Student: What is the target?

Tutor: It is phosphoribosylglycinamide formyltransferase from Gammaproteobacteria, an enzyme of purine biosynthesis.

Student: Here is the target sequence: MVLAGYMRILSSEFVRHYLGRMINIHPSLLPKYPGLNTYQRAIHAGDEEHGTSVHFVTEQLDGGPVILQAKVPIFEDDTVEELTARVQDQEHRIYPLVVKWFVEERLAMKDGKAYLDGEALGIHGYAAE

And this is the starting design, an 80-residue minibinder: QALENYYLPLPGRNKRGREVVVMIEFDPELAPESDEEVERMTRELLRELPGAGLSASPEAAERVVRAAVRVWRAQRAARQ

The predicted pose of the binder on its target:
């Protein structure tokens, strides 16, 4: 779990200090597949779709409230490389949008929920399609 | 997911001056291998942040770039 190992380099004190002020992007449809190797895990499980999630960082690995997701199809003969490229195209589309919301202070985290412009988001974030 | 792009935390400030942390994407194929390359990449990062509505100290920007080098090296070693 390389990313999980990297997140362990971030101390609990660091994460608590920045609660509500730190966002991350994770290559899965959270809450599915926290941690590493999400592409291989989704392909091996026979999933029909995968994706990426932008979320607030909390002390629970990849467990903070989701702000926005993007889905992609998994095709029967996909390689990890092909699925990764499809997901990364979506990451490059949605991450700048969420970063803009974030730096403009349109996002908040309160009581374990994400808010956009004062409206609570569902467990899969803003309903963008 | 060795040699895939990394996202690493960069503390910075938004236009209202509030401190936030944004994950910065790094391409491991472009990882710097010398102090000159680290310095160049750090300057490029600092140049790009205002367009995204962020500012960061030169020290914070260099730290995240050097962290990317460490992640890249660790992932390469683990695959060998």
């Amino acid at each position: 779990m390389v990313l999980a190992g990297y997140m362990r380099i971030l101390s609990s004190e660091f994460v608590r200090h920045y609660l509500g002020r730190m966002i991350n992007i994770h290559p899965s449809l959270l809450p599915k597949y926290p941690g590493l190797n999400t592409y291989q895990r989704a392909i091996h499980a026979g999933d029909e779709e995968h994706g990426t999630s932008v979320h607030f960082v909390t002390e629970q690995l990849d467990g903070g409230p989701v702000i926005l997701q993007a889905k992609v199809p998994i095709f029967e003969d996909d390689t990890v490389e092909e699925l990764t490229a499809r997901v990364q195209d979506q990451e490059h589309r949605i991450y700048p949008l969420v970063v803009k919301w974030f730096v403009e202070e349109r996002l908040a985290m309160k009581d374990g929920k994400a808010y956009l412009d004062g409206e609570a988001l569902g467990i899969h974030g803003y309903a963008a399609e | 997911q060795a040699l895939e792009n990394y996202y690493l935390p960069l503390p910075g400030r938004n236009k209202r001056g509030r401190e936030v942390v944004v994950m910065i994407e790094f391409d491991p194929e472009l990882a710097p291998e010398s102090d000159e390359e680290v310095e160049r990449m750090t300057r490029e990062l600092l140049r790009e942040l205002p367009g995204a509505g962020l500012s960061a100290s030169p020290e914070a920007a260099e730290r995240v770039v050097r962290a990317a080098v460490r992640v890249w090296r660790a992932q390469r070693a683990a695959r060998q």

Where does it sit?

Tutor: Its second strand pairs with the target's strand around R21 and I23, beside a target helix carrying H92, Y95, F102 and V103. Every structure here, and every gain, loss or tie, is a computational estimate rather than a measurement. Each trial mutates the incumbent, the best binder so far, and is compared with it.

Student: What happens with M23L, D27N and R70A?

Tutor: Predicted binding is greatly reduced. In the starting design, binder M23 lies against target N24 and hydrogen-bonds through its backbone to Y95, while binder D27 and R70 have no stable contacts. The variant cannot be placed reliably, so the cause is unclear.

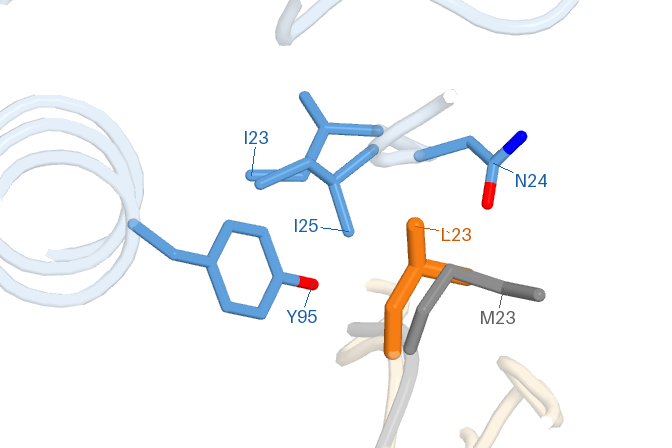
M23L overlaid on the earlier pose near target I23, N24, I25 and Y95, with the old side chain gray, the new one orange and target residues blue. Throughout, dashed lines are the polar contacts of just the one model drawn; the text goes by what most predictions agree on, which may be fewer bonds.

Student: And M23L and D27N with A31N?

Tutor: This also scores far below the start, with an uncertain pose. Binder A31 is a loop residue with no lasting target contact. The shared pair of mutations is a suspect, but neither is tested alone.

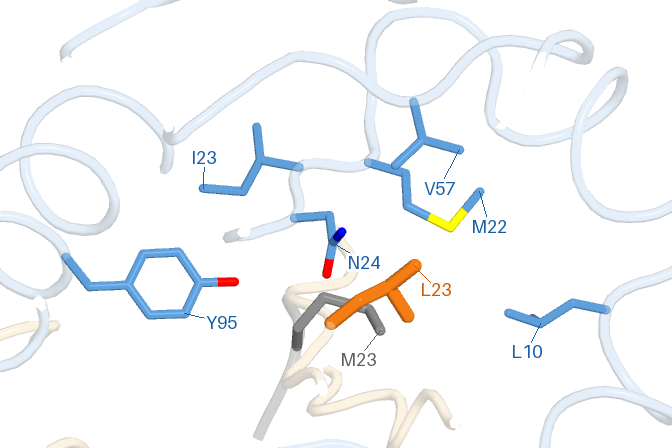
M23L beside target L10, M22, I23, N24 and Y95.

Student: How do N5R, R16S and E19P fare?

Tutor: The modelled interaction gets much weaker. Binder N5 only grazes target Q88, but R16 forms a salt bridge with target E105, and E19 hydrogen-bonds to target Y18 and R21. Serine removes a charge and proline suits strands poorly. Either could matter, though no reliable pose shows it.

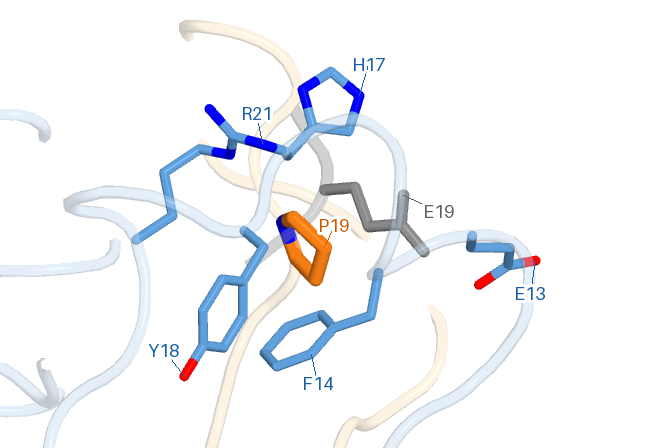
E19P near target F14, H17, Y18 and R21.

Student: What about E4R, Y7R and L8M?

Tutor: The set is computed to be unfavorable. Binder E4 brushes target Y39 and T84, Y7 rests on target I25 and Y95 and hydrogen-bonds to E91, and L8 leans on target Y6. Losing the aromatic ring may hurt, but the new pose is too uncertain to say.

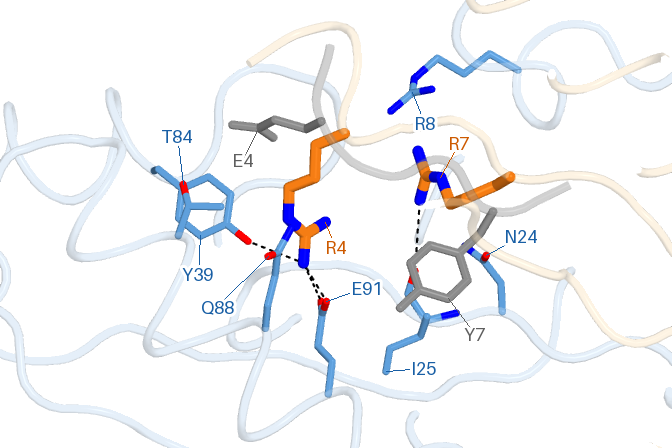
Y7R and E4R among target R8, N24, I25, Y39 and E91.

Student: Suppose the mutations are L8V, V20D and Q75F.

Tutor: Predicted binding is sharply reduced, without a trustworthy pose. Valine shortens the side chain that meets target Y6, and binder Q75 has no regular partner. Binder V20 sits against target F102, so aspartate could put a charge into a nonpolar contact.

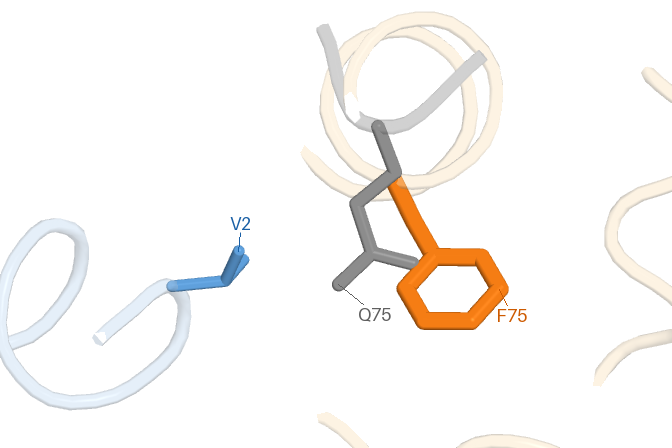
Q75F overlaid on the earlier pose near target V2.

Student: What do L8S, M23Q and L54Y do?

Tutor: They score below the incumbent. The original side chains lie against target Y6, N24 and V103, respectively. The first two become polar and the third bulkier, which may spoil the fit, but the variant's placement is unresolved.

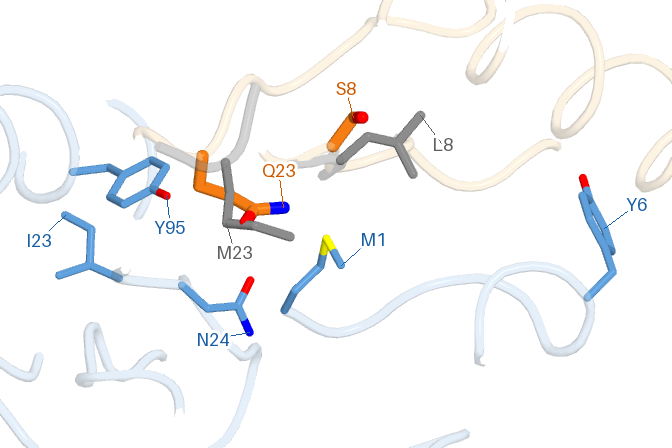
M23Q and L8S near target Y6, I23, N24 and Y95.

Student: And N5Y, N14I and V21F?

Tutor: They are computed to be strongly unfavorable, again with no dependable pose. Binder N14 hydrogen-bonds to target E105 and the V103 backbone, which an isoleucine side chain cannot do. Binder V21 fits against target Y18 and M22, where phenylalanine might crowd the strand pairing. N5 has little contact to lose.

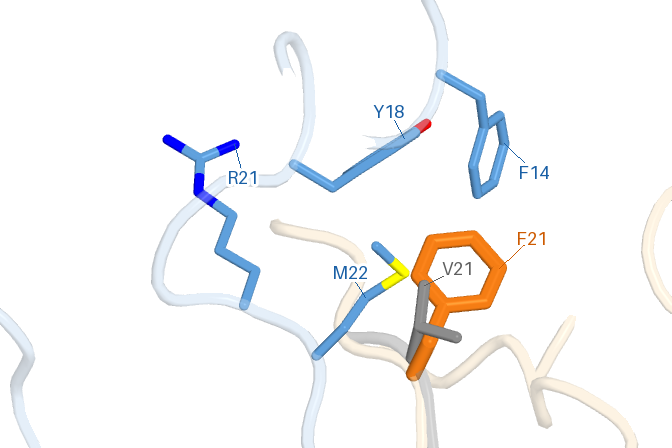
V21F among target F14, Y18, R21 and M22.

Student: What comes of N5R, L45R and R70A?

Tutor: Predicted binding is greatly improved, and this becomes the incumbent. Binder R5 now lies on target P27, R45 grazes target H92, and A70 has no stable contact. The pose shifts, and binder K15 gains a backbone hydrogen bond with target V103, while binder Y7 leaves target I25. No single mutation can take the credit. N5R and R70A each appear in an earlier losing set, so a poor combination need not condemn its members.

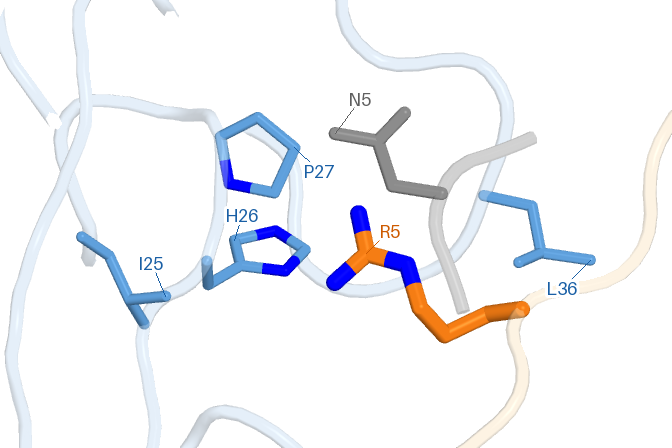
N5R near target I25, H26, P27 and L36, with the old binder overlaid on the new pose.

Student: From there, what about Y7F, V22I and E48Q?

Tutor: The modelled interaction gets weaker. The pose moves, and binder residue 7 trades target R8 and N24 for L10, L61 and a backbone bond with M7. Binder I22 keeps valine's partners, and Q48 settles on target H92. Binder K15 loses its salt bridge with target E104, but with gains elsewhere the contacts give no clear explanation.

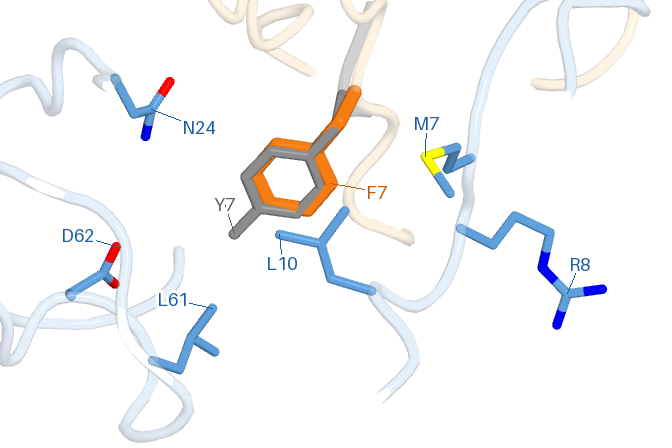
Y7F among target M7, R8, L10, N24 and L61.

Student: What does R13K do alone?

Tutor: It scores far below the incumbent. Binder R13, in the first strand, has no persistent target contact, and the lysine variant cannot be positioned reliably. Arginine may support the binder's own structure, but the contacts do not explain the drop.

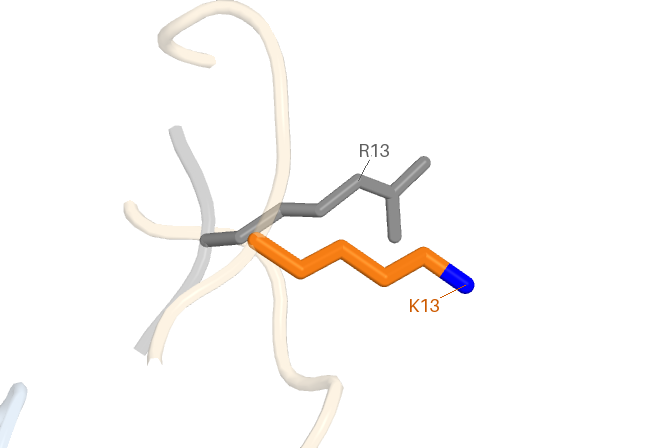
R13K, with no target residue close enough to be drawn.

Student: How about M23L, D27N and P50I?

Tutor: Predicted binding is improved, and all three are carried forward. Binder L23 keeps the backbone bonds to target I23 and Y95, though it packs less widely than methionine. N27 gives up a hydrogen bond to target Q88, and I50 has no steady contact. Elsewhere, binder R5 gains a hydrogen bond to target H26 and a salt bridge with D62. Replacing proline may steady the binder's first helix. M23L and D27N appear in two earlier losses, so their effect seems to depend on context.

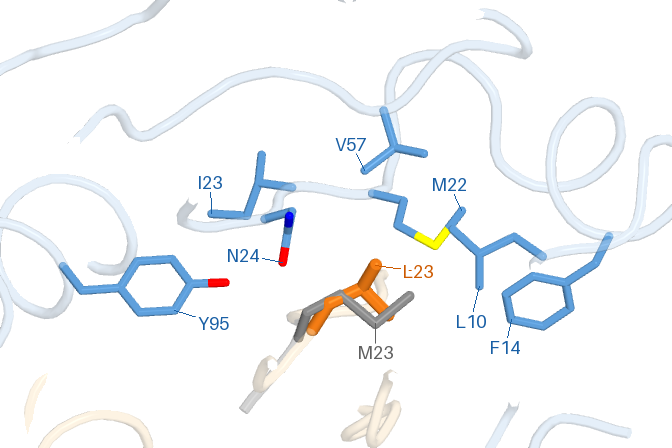
M23L beside target L10, M22, I23, N24 and Y95.

Student: What is the result of V21L, L23T and A52L?

Tutor: The modelled interaction becomes far weaker. Yet binder L21 adds contact with target F14, T23 adds hydrogen bonds to target I23 and N24, and L52 still meets target P96 and V99. Binder V20 loses target R21, and E48 loses target H92. Larger side chains may disturb the fit; extra contacts evidently do not guarantee a better prediction.

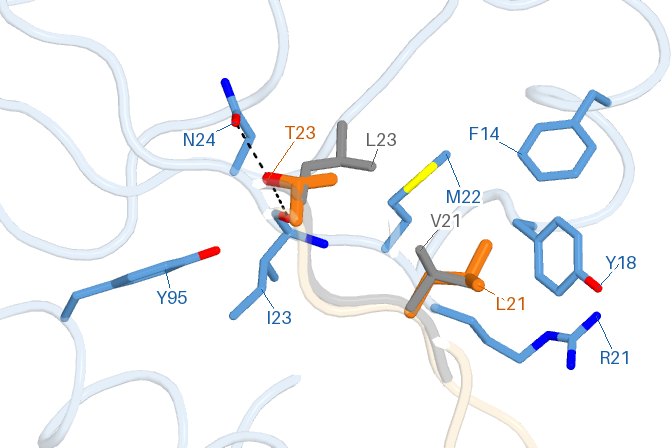
V21L and L23T along target F14, Y18, M22, I23 and N24.

Student: And R45Y?

Tutor: It is computed to be favorable and gives the new incumbent. Arginine only skims target E91, H92 and Y95, whereas tyrosine packs against H92. A flat ring probably suits that histidine better than a flexible chain. Binder Y7 also gains contact with target M7 and R8, and binder E25 a hydrogen bond to target N24.

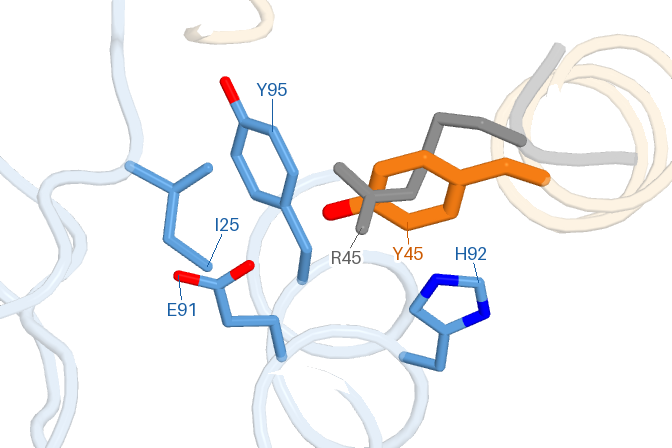
R45Y near target I25, E91, H92 and Y95.

Student: What happens with N14L?

Tutor: Predicted binding is reduced. Binder N14 touches target V103 and E105 and hydrogen-bonds to E105. Leucine retains only the packing on E105, which suggests that this acidic neighbor prefers a hydrogen-bond donor.

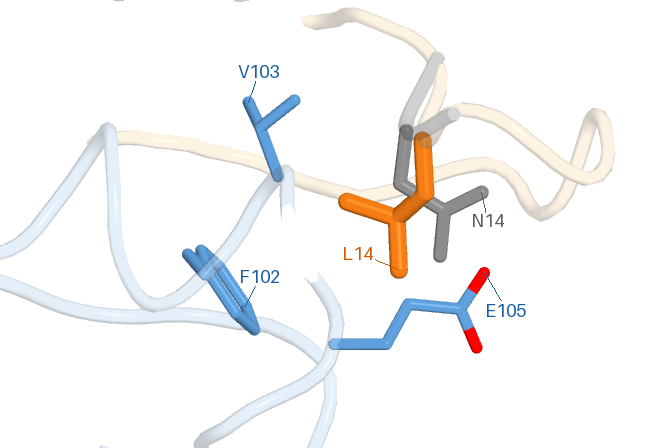
N14L beside target F102, V103 and E105.

Student: What about V22I on its own?

Tutor: That scores below the incumbent. Both side chains nestle among target I23, Y95, V99 and F102, but further along the strand binder E25 loses its hold on target H26. The extra carbon may nudge the strand in an already filled pocket, which would also fit the earlier losing set containing V22I.

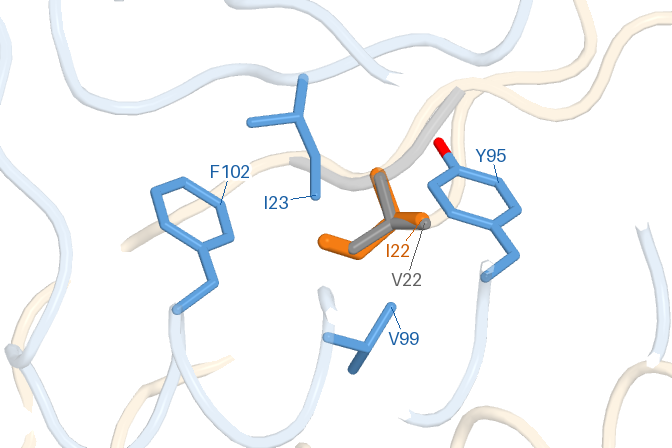
V22I among target I23, Y95, V99 and F102.

Student: How does Y45E fare?

Tutor: It is computed to be highly unfavorable. Tyrosine's contact with target H92 disappears, glutamate finds no stable partner, and the pose shifts. Binder Y7 also loses target M7 and R8. Besides removing the ring, the mutation may bring a negative charge too near target E91.

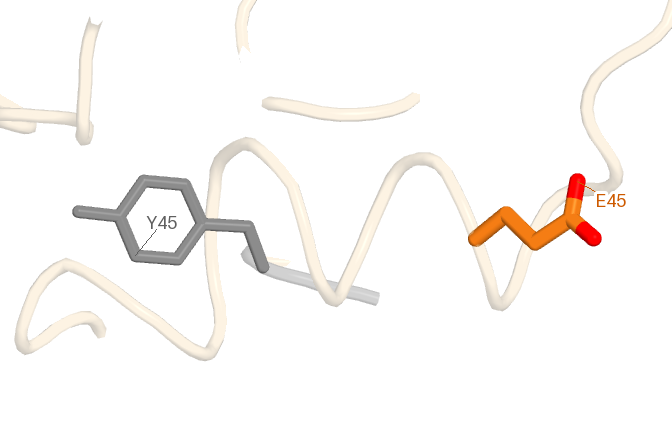
Y45E, with the old binder overlaid on the new pose and no target residue close enough to be drawn.

Student: And V21L, E25H and Y45R together?

Tutor: The modelled interaction gets weaker. Binder L21 again reaches target F14. H25 rests on target P27 but lacks glutamate's hydrogen bonds to N24 and H26, although it removes a negative charge near target D62. R45 returns to a glancing contact with target H92. That undoes an earlier gain, so the other two mutations cannot be judged separately.

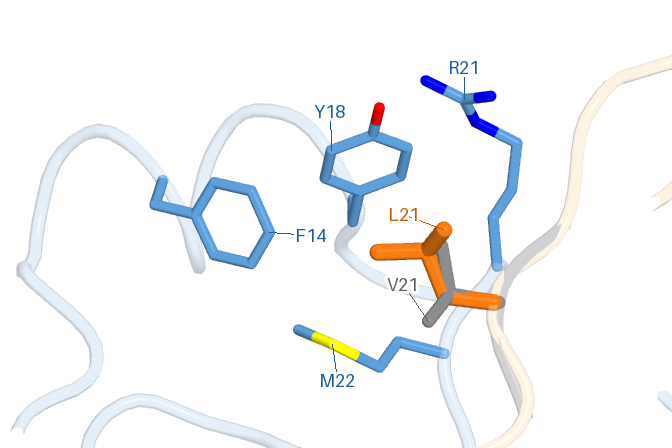
V21L among target F14, Y18, R21 and M22.

Student: What do K15H, A52S and A67R give?

Tutor: Predicted binding is essentially unchanged, so the incumbent stays. Binder H15 keeps the backbone bond with target V103 but loses lysine's salt bridge to E104. S52 retains alanine's packing and adds a hydrogen bond to the target P96 backbone. R67 keeps target Y6 but loses G5. These effects may be small or may cancel.

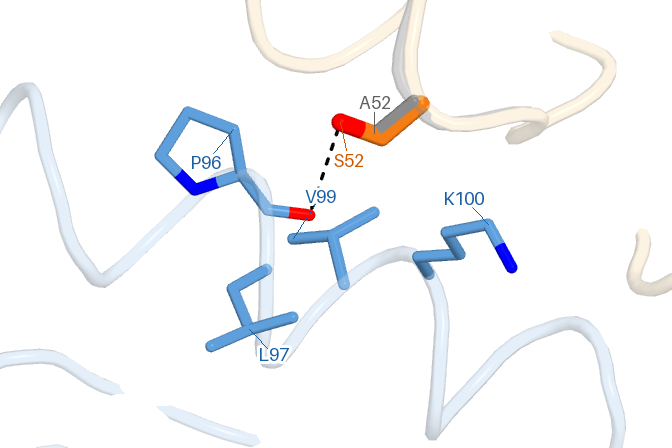
A52S beside target P96, L97, V99 and K100.

Student: What about L3S, Y45E and L49Y?

Tutor: The variant scores far below the incumbent. Binder residue 3 loses target N37 and merely brushes L36, residue 45 loses target H92, and residue 49 loses target Y95 and P96 as the pose shifts. Y45E alone causes a large predicted loss, so it could account for this one.

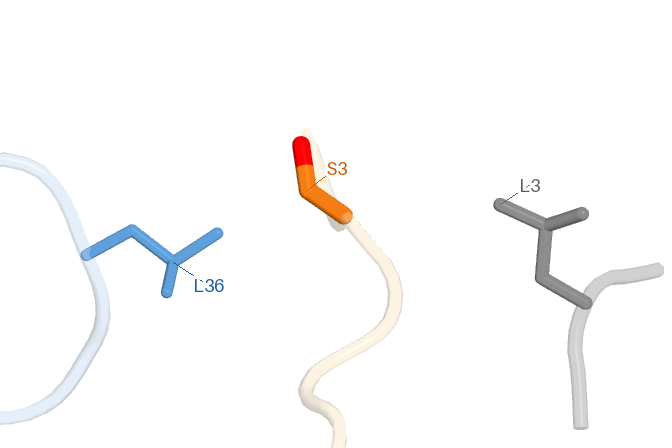
L3S near target L36, with the old binder overlaid on the new pose.

Student: Which design is best overall?

Tutor: The one produced by R45Y, which differs from the start by N5R, M23L, D27N, L45Y, P50I and R70A. Its predicted binding is greatly improved over the start, and its interface is modelled with confidence.

Its sequence is: QALERYYLPLPGRNKRGREVVVLIEFNPELAPESDEEVERMTREYLRELIGAGLSASPEAAERVVRAAVAVWRAQRAARQ

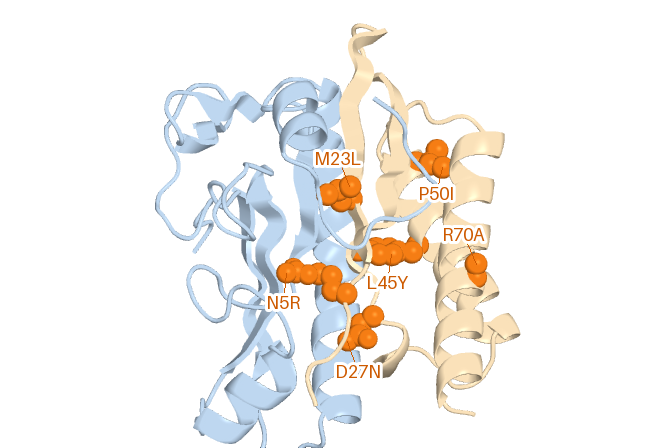
The final complex, with the target pale blue, the binder pale orange and side chains that differ from the start as orange spheres.

Student: So what does this target want from a binder?

Tutor: The predictions favor a strand paired with target R21 and I23, carrying compact nonpolar side chains at binder positions 20 to 23. Valine is preferred to isoleucine at 22, against target Y95, V99 and F102. They also favor tyrosine at binder position 45 against target H92, and a hydrogen-bonding side chain such as asparagine at 14, facing target E105.

The best model has further contacts whose individual worth is untested. Binder R5 reaches target H26 and D62, Y7 lies along target M7, R8 and L10, and E25 hydrogen-bonds to target N24 and H26. Binder L49 and A52 cover the target helix around P96, while K15, R16 and R18 supply positive charge to target E104 and E105.

The predictions argue against glutamate at binder position 45, leucine at 14, isoleucine at 22 and lysine at 13, even though R13 has no steady target contact. Extra bulk at 21, and charge or proline at the start of the pairing strand, also look risky, but that evidence comes only from combined mutations.